# Side-chain changes in a minibinder against shikimate kinase

The only tryptophan in this actinomycete shikimate kinase lay in a hydrophobic part of the site faced by an 84-residue minibinder.

Target sequence: MVPRAILIGPPGSGKSTVAKALGRALECEVVDTDVLVEKQAGKKISEIFIEDGEPTFRRMESTVVLSSITNCEGVLSLGGGSILDSKVQQALIETSSPVIYLEVSIAQAAPRVGFNKDRPLLMINPRQQWLSLMQVREPIYRRLATFTVTTDSKKPTAVAEEIAQLIEVDAT

Starting binder sequence: NDEGKVFTEEEVMEMIKKLVKAINRADSQEKIDEIRQLIRENRGVVDSVDIFLAEKFPDTMFYFFDSIVKNGKEPILDEFAKVQ

Backbone model:
């Protein structure tokens, strides 16, 4: 059993909302690995980070992701940092499932994760933090992706329709 | 006036743990208002929380704030943003 589509991308790319819209368009299940990690841990990811540490979270995440790549039948949404694991990268290279990188600009991503220009939430530069994260991850996302789809200025349903069309053409 | 006060890493982490748990468990407007009051009562150490998260745990920061927004708890973010 293999996923109909695997979605990767950074915070603010809209993976969860696009995955739900795509699942409706393809009439299939949607699996989100962050949700599965939280179910397995019995607590939110923010609590895992604070109480157990990032290495513990990354081990749980990689286990869930590797299992999902081979066992999910529908749309699979991956936690944004899961692609840092070399075994996850190899599994995504080897899969027959289409891997879709949801590309987003910093201008569109920042509001989606709660950074609001009218109400500066953080005393530091949150745009710089997002860009630093992407400096490491962007080359990996692009290397792993079968298709890259921008989410800038698009509704989740429009992005999902674009993905569905790409998957259909590729399969014929 | 806590201008210039330095909090230990342990004090900041204790506040982060308290906030994360309270926010994740809040299921009513009354509990959201209690969290906002907690922030106001502890403004000195709370002002260090977002800086500490951004510097030490940038992924944690994105998961923390993204969870608040996705669960409709934006009034808590407004409280973080207030100037003291």
């Amino acid at each position: 059993m293999v996923p109909r589509a695997i979605l990767i991308g950074p915070p603010g790319s809209g993976k969860s909302t696009v995955a739900k819209a795509l699942g409706r368009a393809l009439e299939c299940e949607v699996v989100d690995t962050d949700v599965l990690v939280e179910k397995q841990a019995g607590k939110k990811i923010s609590e895992i980070f604070i109480e157990d540490g990032e290495p513990t979270f990354r081990r749980m995440e990689s286990t869930v992701v590797l299992s999902s790549i081979t066992n999910c039948e529908g749309v699979l949404s991956l936690g944004g940092g899961s692609i840092l694991d070399s075994k996850v990268q190899q599994a995504l290279i080897e899969t027959s499932s289409p891997v879709i990188y949801l590309e987003v600009s910093i201008a569109q991503a920042a509001p989606r994760v709660g950074f609001n220009k009218d109400r500066p939430l953080l005393m530091i530069n949150p745009r710089q933090q997002w860009l630093s994260l992407m400096q490491v991850r962007e080359p990996i996302y692009r290397r792993l992706a079968t298709f890259t789809v921008t989410t800038d200025s698009k509704k989740p349903t429009a992005v999902a329709e674009e993905i569905a069309q790409l998957i259909e053409v590729d399969a014929t | 006036n806590d201008e210039g006060k330095v909090f230990t890493e342990e004090e900041v982490m204790e506040m982060i743990k308290k906030l994360v748990k309270a926010i994740n468990r809040a299921d009513s407007q009354e509990k959201i208002d209690e969290i906002r009051q907690l922030i106001r009562e502890n403004r000195g150490v709370v002002d260090s929380v977002d800086i500490f998260l951004a510097e030490k745990f940038p992924d944690t920061m994105f998961y923390f704030f993204d969870s608040i927004v996705k669960n409709g708890k934006e009034p808590i973010l407004d409280e973080f943003a207030k100037v003291q």

All structures and binding effects here were calculated, and only experiments could confirm them. Each mutant was made from, and compared with, the baseline: the best design up to that point.

## K21Y + D47K

Binder Lys21, in helix 1, formed a salt bridge with target Glu51, while binder Asp47 had no steady partner. Predicted binding was stronger, and the mutant became the baseline. Tyr21 lay against target Glu47 and Glu51, hydrogen-bonding to the latter, and Lys47 grazed target Met123. The ring plausibly added packing while keeping a polar link, though neither change was tested alone.

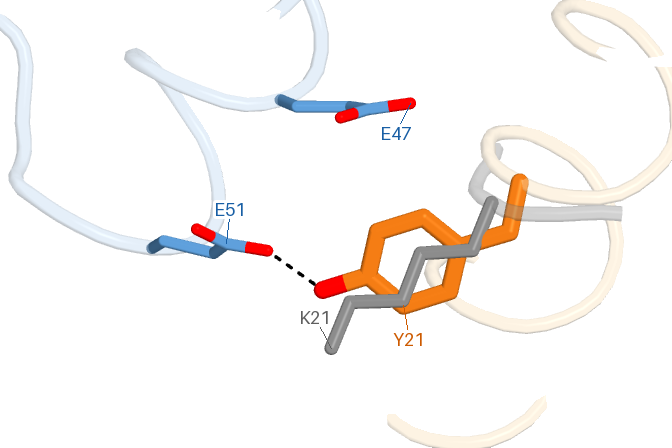
K21Y beside target Glu47 and Glu51, with the old side chain gray, the new one orange and target residues blue. These views use one predicted model apiece and draw its polar contacts as dashes; the description keeps to bonds found in a majority of the models.

## V20M + D50N + D59T

Binder Val20 touched target Ser46, Glu47 and Ile50, Asp50 met target Ile124, and Asp59 formed salt bridges with target Arg58 and Arg137. The calculation strongly disfavored the combination. Met20 lost target Glu47, Asn50 only brushed target Met123, and Thr59 made neither salt bridge. Removing the charge that paired with both arginines was a likely cost, though not an isolated one.

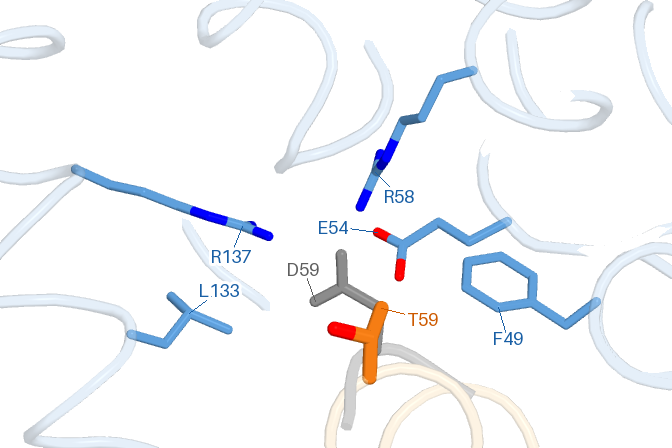
D59T among target Phe49, Glu54, Arg58 and Arg137.

## F62G + Y63H

In binder helix 4, Phe62 nestled among target Pro11, Phe115, Gln129, Trp130 and Leu133. Tyr63 hydrogen-bonded to target Asp34 and rested on Ile45 and Phe49. The modelled interface deteriorated sharply. Gly62 held no steady contact and His63 kept only target Ile45, suggesting that two sites suited to large rings were left underfilled.

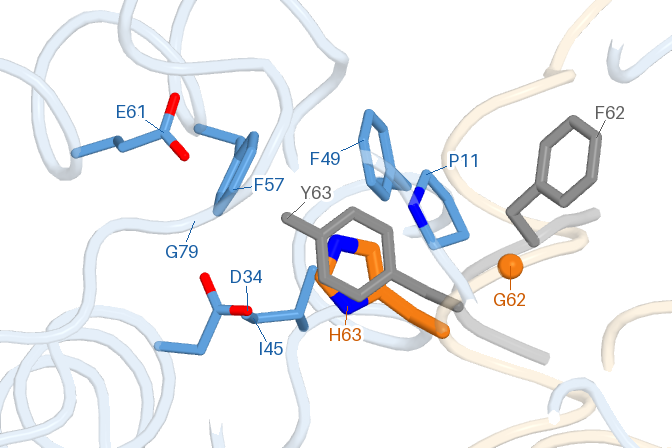
F62G and Y63H with target Pro11, Asp34, Ile45 and Phe49.

## K17F

Binder Lys17, in helix 1, leaned on target Ile50. Phenylalanine was predicted to impair binding severely. The complex could not be modelled reliably, so contacts offered no explanation.

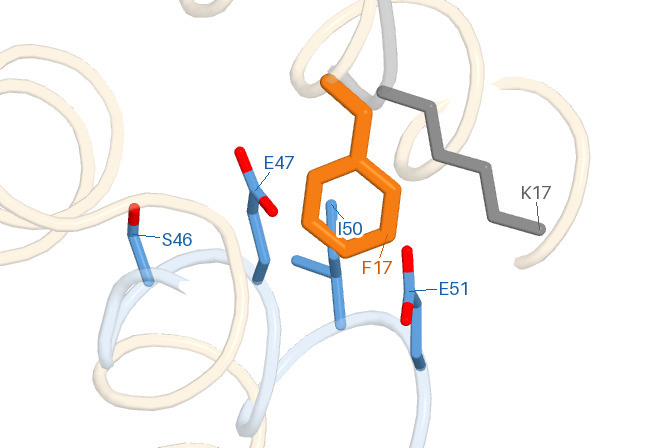
K17F overlaid on the baseline pose, near target Ser46, Glu47, Ile50 and Glu51.

## D59A + Y63E

Binder Asp59 paired with target Arg58 and Arg137, and Tyr63 with target Asp34. Replacing both was predicted to be highly deleterious. No trustworthy pose emerged, but alanine cannot form salt bridges, and glutamate may have been repelled by Asp34.

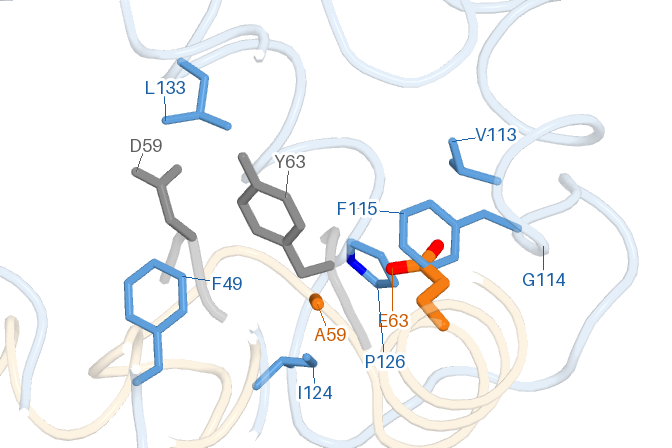
D59A and Y63E overlaid on the baseline pose, with target Phe49, Phe115 and Leu133.

## T60L

Binder Thr60, in helix 4, touched target Phe49. With leucine, the modelled interface improved greatly, and the change entered the baseline. Leu60 kept Phe49 and also reached target Ser46, while binder Ala54 moved from target Ile124 to Asn125. A longer, nonpolar side chain probably covered the aromatic surface better.

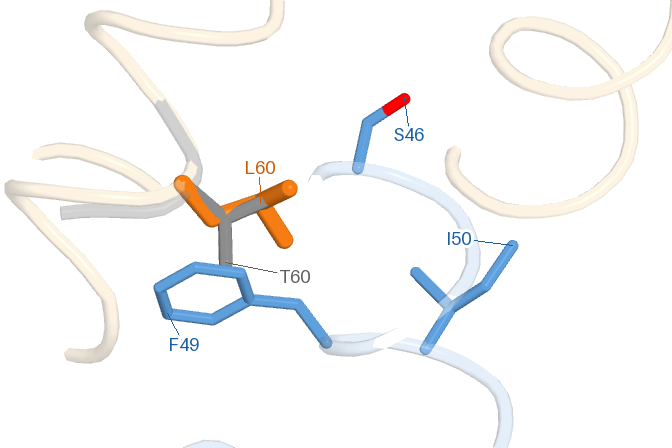
T60L against target Ser46, Phe49 and Ile50.

## N24W

Binder Asn24, in helix 1, touched target Lys44 and hydrogen-bonded to Ser46 and Glu47. Predicted binding was much weaker with tryptophan. Trp24 retained the Lys44 contact but neither bond, suggesting that bulk could not replace a small, well-placed amide.

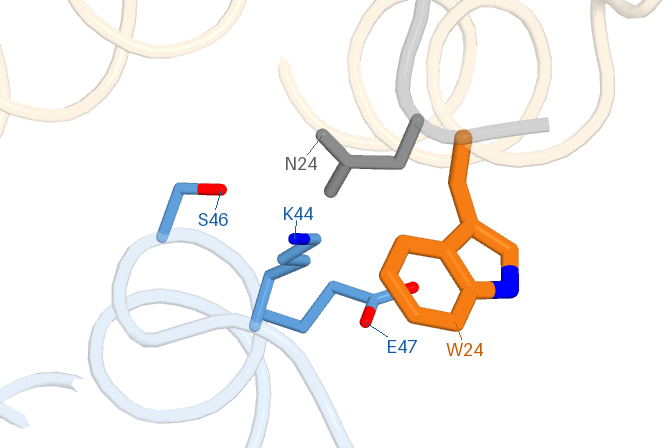
N24W beside target Lys44, Ser46 and Glu47.

## I51A + A54I + E74R

In binder helix 3, Ile51 grazed target Asn125 and Ala54 rested on it; Glu74, in helix 5, skimmed target Arg119. This mutant was disfavored by the calculation. Ile54 reached target Ile124 and Gln129, Ala51 had no steady partner, and Arg74 lightly met target Pro111 and Gly114. These exchanges did not clearly explain the decline.

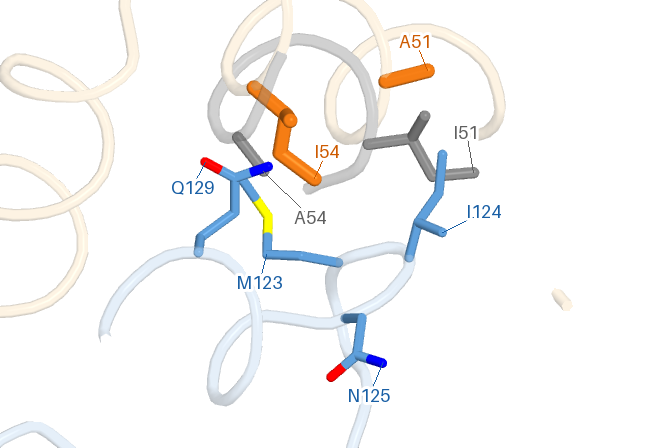
I51A and A54I near target Met123, Ile124, Asn125 and Gln129.

## A81G

Binder Ala81, in helix 5, sat against target Arg119. Removing its methyl group was predicted to be strongly deleterious. Gly81 lost that contact, the binder shifted, and the salt bridge from binder Asp78 to Arg119 disappeared. Glycine may also have loosened the helix.

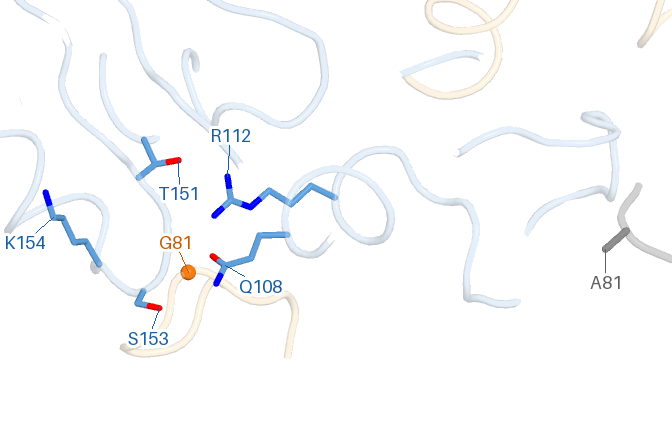
A81G with the old binder overlaid on the new pose, near target Gln108, Arg112 and Lys154.

## Y63H

Binder Tyr63 hydrogen-bonded to target Asp34 and lay against Ile45, Phe49 and Phe57. Histidine alone weakened predicted binding. Of those partners, only Ile45 remained, presumably because the shorter side chain could not span the hydrophobic patch and reach the carboxylate.

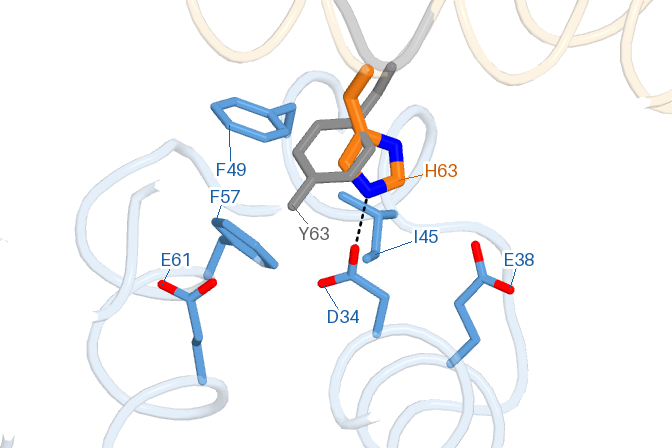
Y63H among target Asp34, Ile45, Phe49 and Phe57.

## Y21R + R43K + Y63R

Binder Tyr21 touched target Glu47, Ile50 and Glu51, Arg43 had no steady contact, and Tyr63 filled the patch beside target Asp34. The modelled interface deteriorated markedly. Arg21 and Arg63 formed salt bridges with target Glu51 and Asp34, respectively, and Lys43 stayed unengaged. However, Arg21 gave up the ring's packing, and Arg63 lost target Phe49 and sat near the like-charged Arg58. Those costs apparently outweighed the new ion pairs.

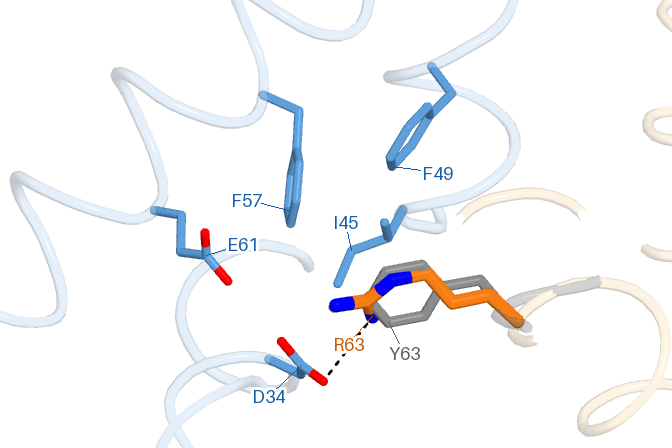
Y63R with target Asp34, Ile45, Phe49 and Phe57.

## Y21F + Y63F + V69K

Binder Tyr21 and Tyr63 hydrogen-bonded to target Glu51 and Asp34, while Val69 brushed target Arg112, Val113 and Gly114. Together, the changes were predicted to impair binding. Both phenylalanines preserved most or all of the packing but lost the hydrogen bonds, and Lys69 bonded to the backbone of target Pro111. The hydroxyls probably mattered, although an effect of V69K could not be excluded.

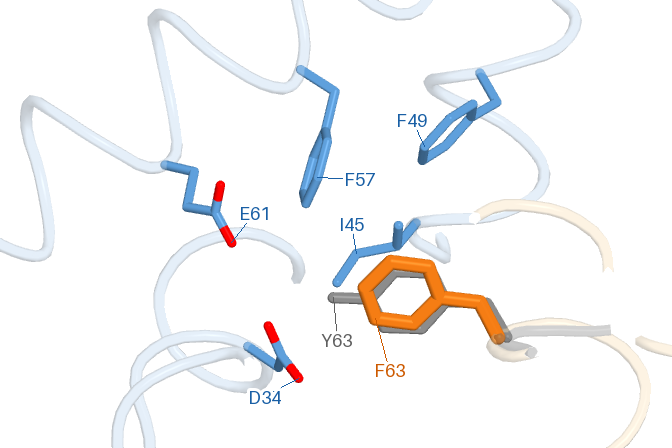
Y63F beside target Asp34, Ile45, Phe49 and Phe57.

## V20H + Y21H + Y63M

Binder Val20 and Tyr21 both touched target Glu47 and Ile50, and Tyr63 bonded to target Asp34. The calculation heavily disfavored this mutant. It yielded no dependable pose, leaving the cause unresolved, though methionine has neither tyrosine's ring nor its hydroxyl.

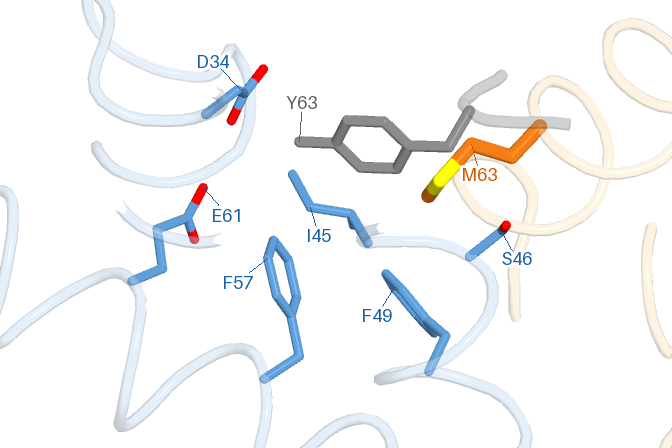
Y63M near target Asp34, Ile45, Phe49 and Phe57.

## I16L + D50L + F64I

Binder Ile16 and Phe64 had no steady target contacts, while Asp50 lay against target Leu122. The set was predicted to be beneficial and became the baseline. Leu16 reached target Ile50, Leu50 grazed target Ile124, and Ile64 brushed target Ser46. Removing a charge beside the target's hydrophobic Leu122–Ile124 stretch may have helped, as may the added packing, but no single change could be credited.

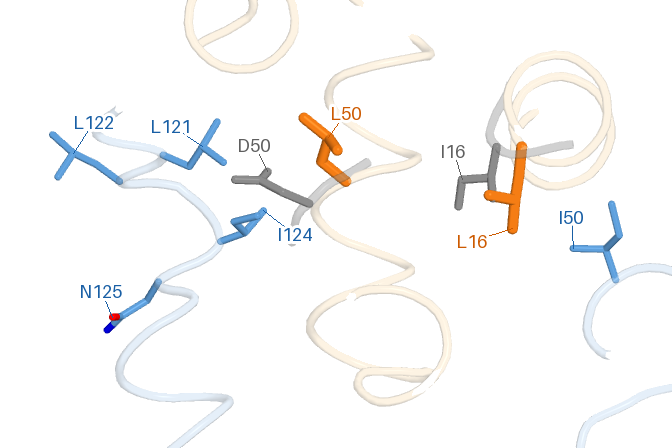
I16L and D50L with target Ile50, Leu121, Leu122 and Ile124.

## L77Y + Q84F

Binder Leu77 touched target Arg119, and the terminal Gln84 hydrogen-bonded to the backbone of target Pro120 and Leu122. Predicted binding was weaker. Tyr77 gained packing and bonds to the backbone of target Gly114 and Arg119, while Phe84 lay on target Leu121, Met123 and Ile124. Losing glutamine's hydrogen bonds may have cost more than these contacts returned.

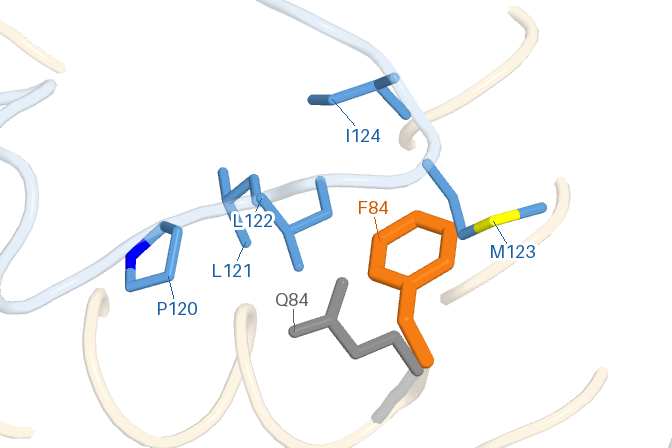
Q84F along target Pro120 to Ile124.

## What the target wants from a binder

The best design carried I16L + K21Y + D47K + D50L + T60L + F64I. Its interface was confidently modelled, and its predicted binding was far stronger than that of the starting design.

Final binder sequence: NDEGKVFTEEEVMEMLKKLVYAINRADSQEKIDEIRQLIRENRGVVKSVLIFLAEKFPDLMFYIFDSIVKNGKEPILDEFAKVQ

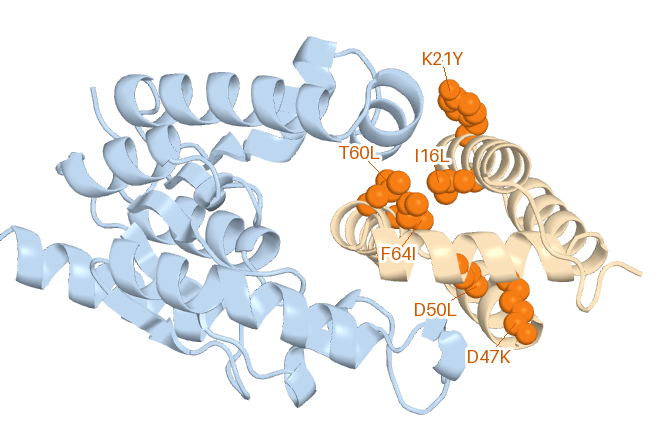
The final complex, with the target pale blue, the binder pale orange and changed side chains as orange spheres.

The predictions favored an interface centered on binder helix 4. Leucine at position 60, against target Phe49, gave the one gain traceable to a single change. Position 63 was best served by tyrosine, with its ring on target Ile45, Phe49 and Phe57 and its hydroxyl at Asp34. Combined mutants also pointed to an aromatic ring at 62, beside target Trp130, and an acid at 59, facing target Arg58 and Arg137.

In binder helix 1, the favored design had Tyr21 combining packing with a bond to target Glu51, and the compact Asn24 bonding to target Ser46 and Glu47. At the other end, it kept Ala81 in helix 5 and Gln84 on the target backbone.

The calculations argued against aromatic bulk at binder positions 17 and 24, glycine at 81, and every mutant that replaced Tyr63. New salt bridges or broader packing did not improve predicted binding in mutants that gave up the hydrogen bonds of Tyr63 or Gln84.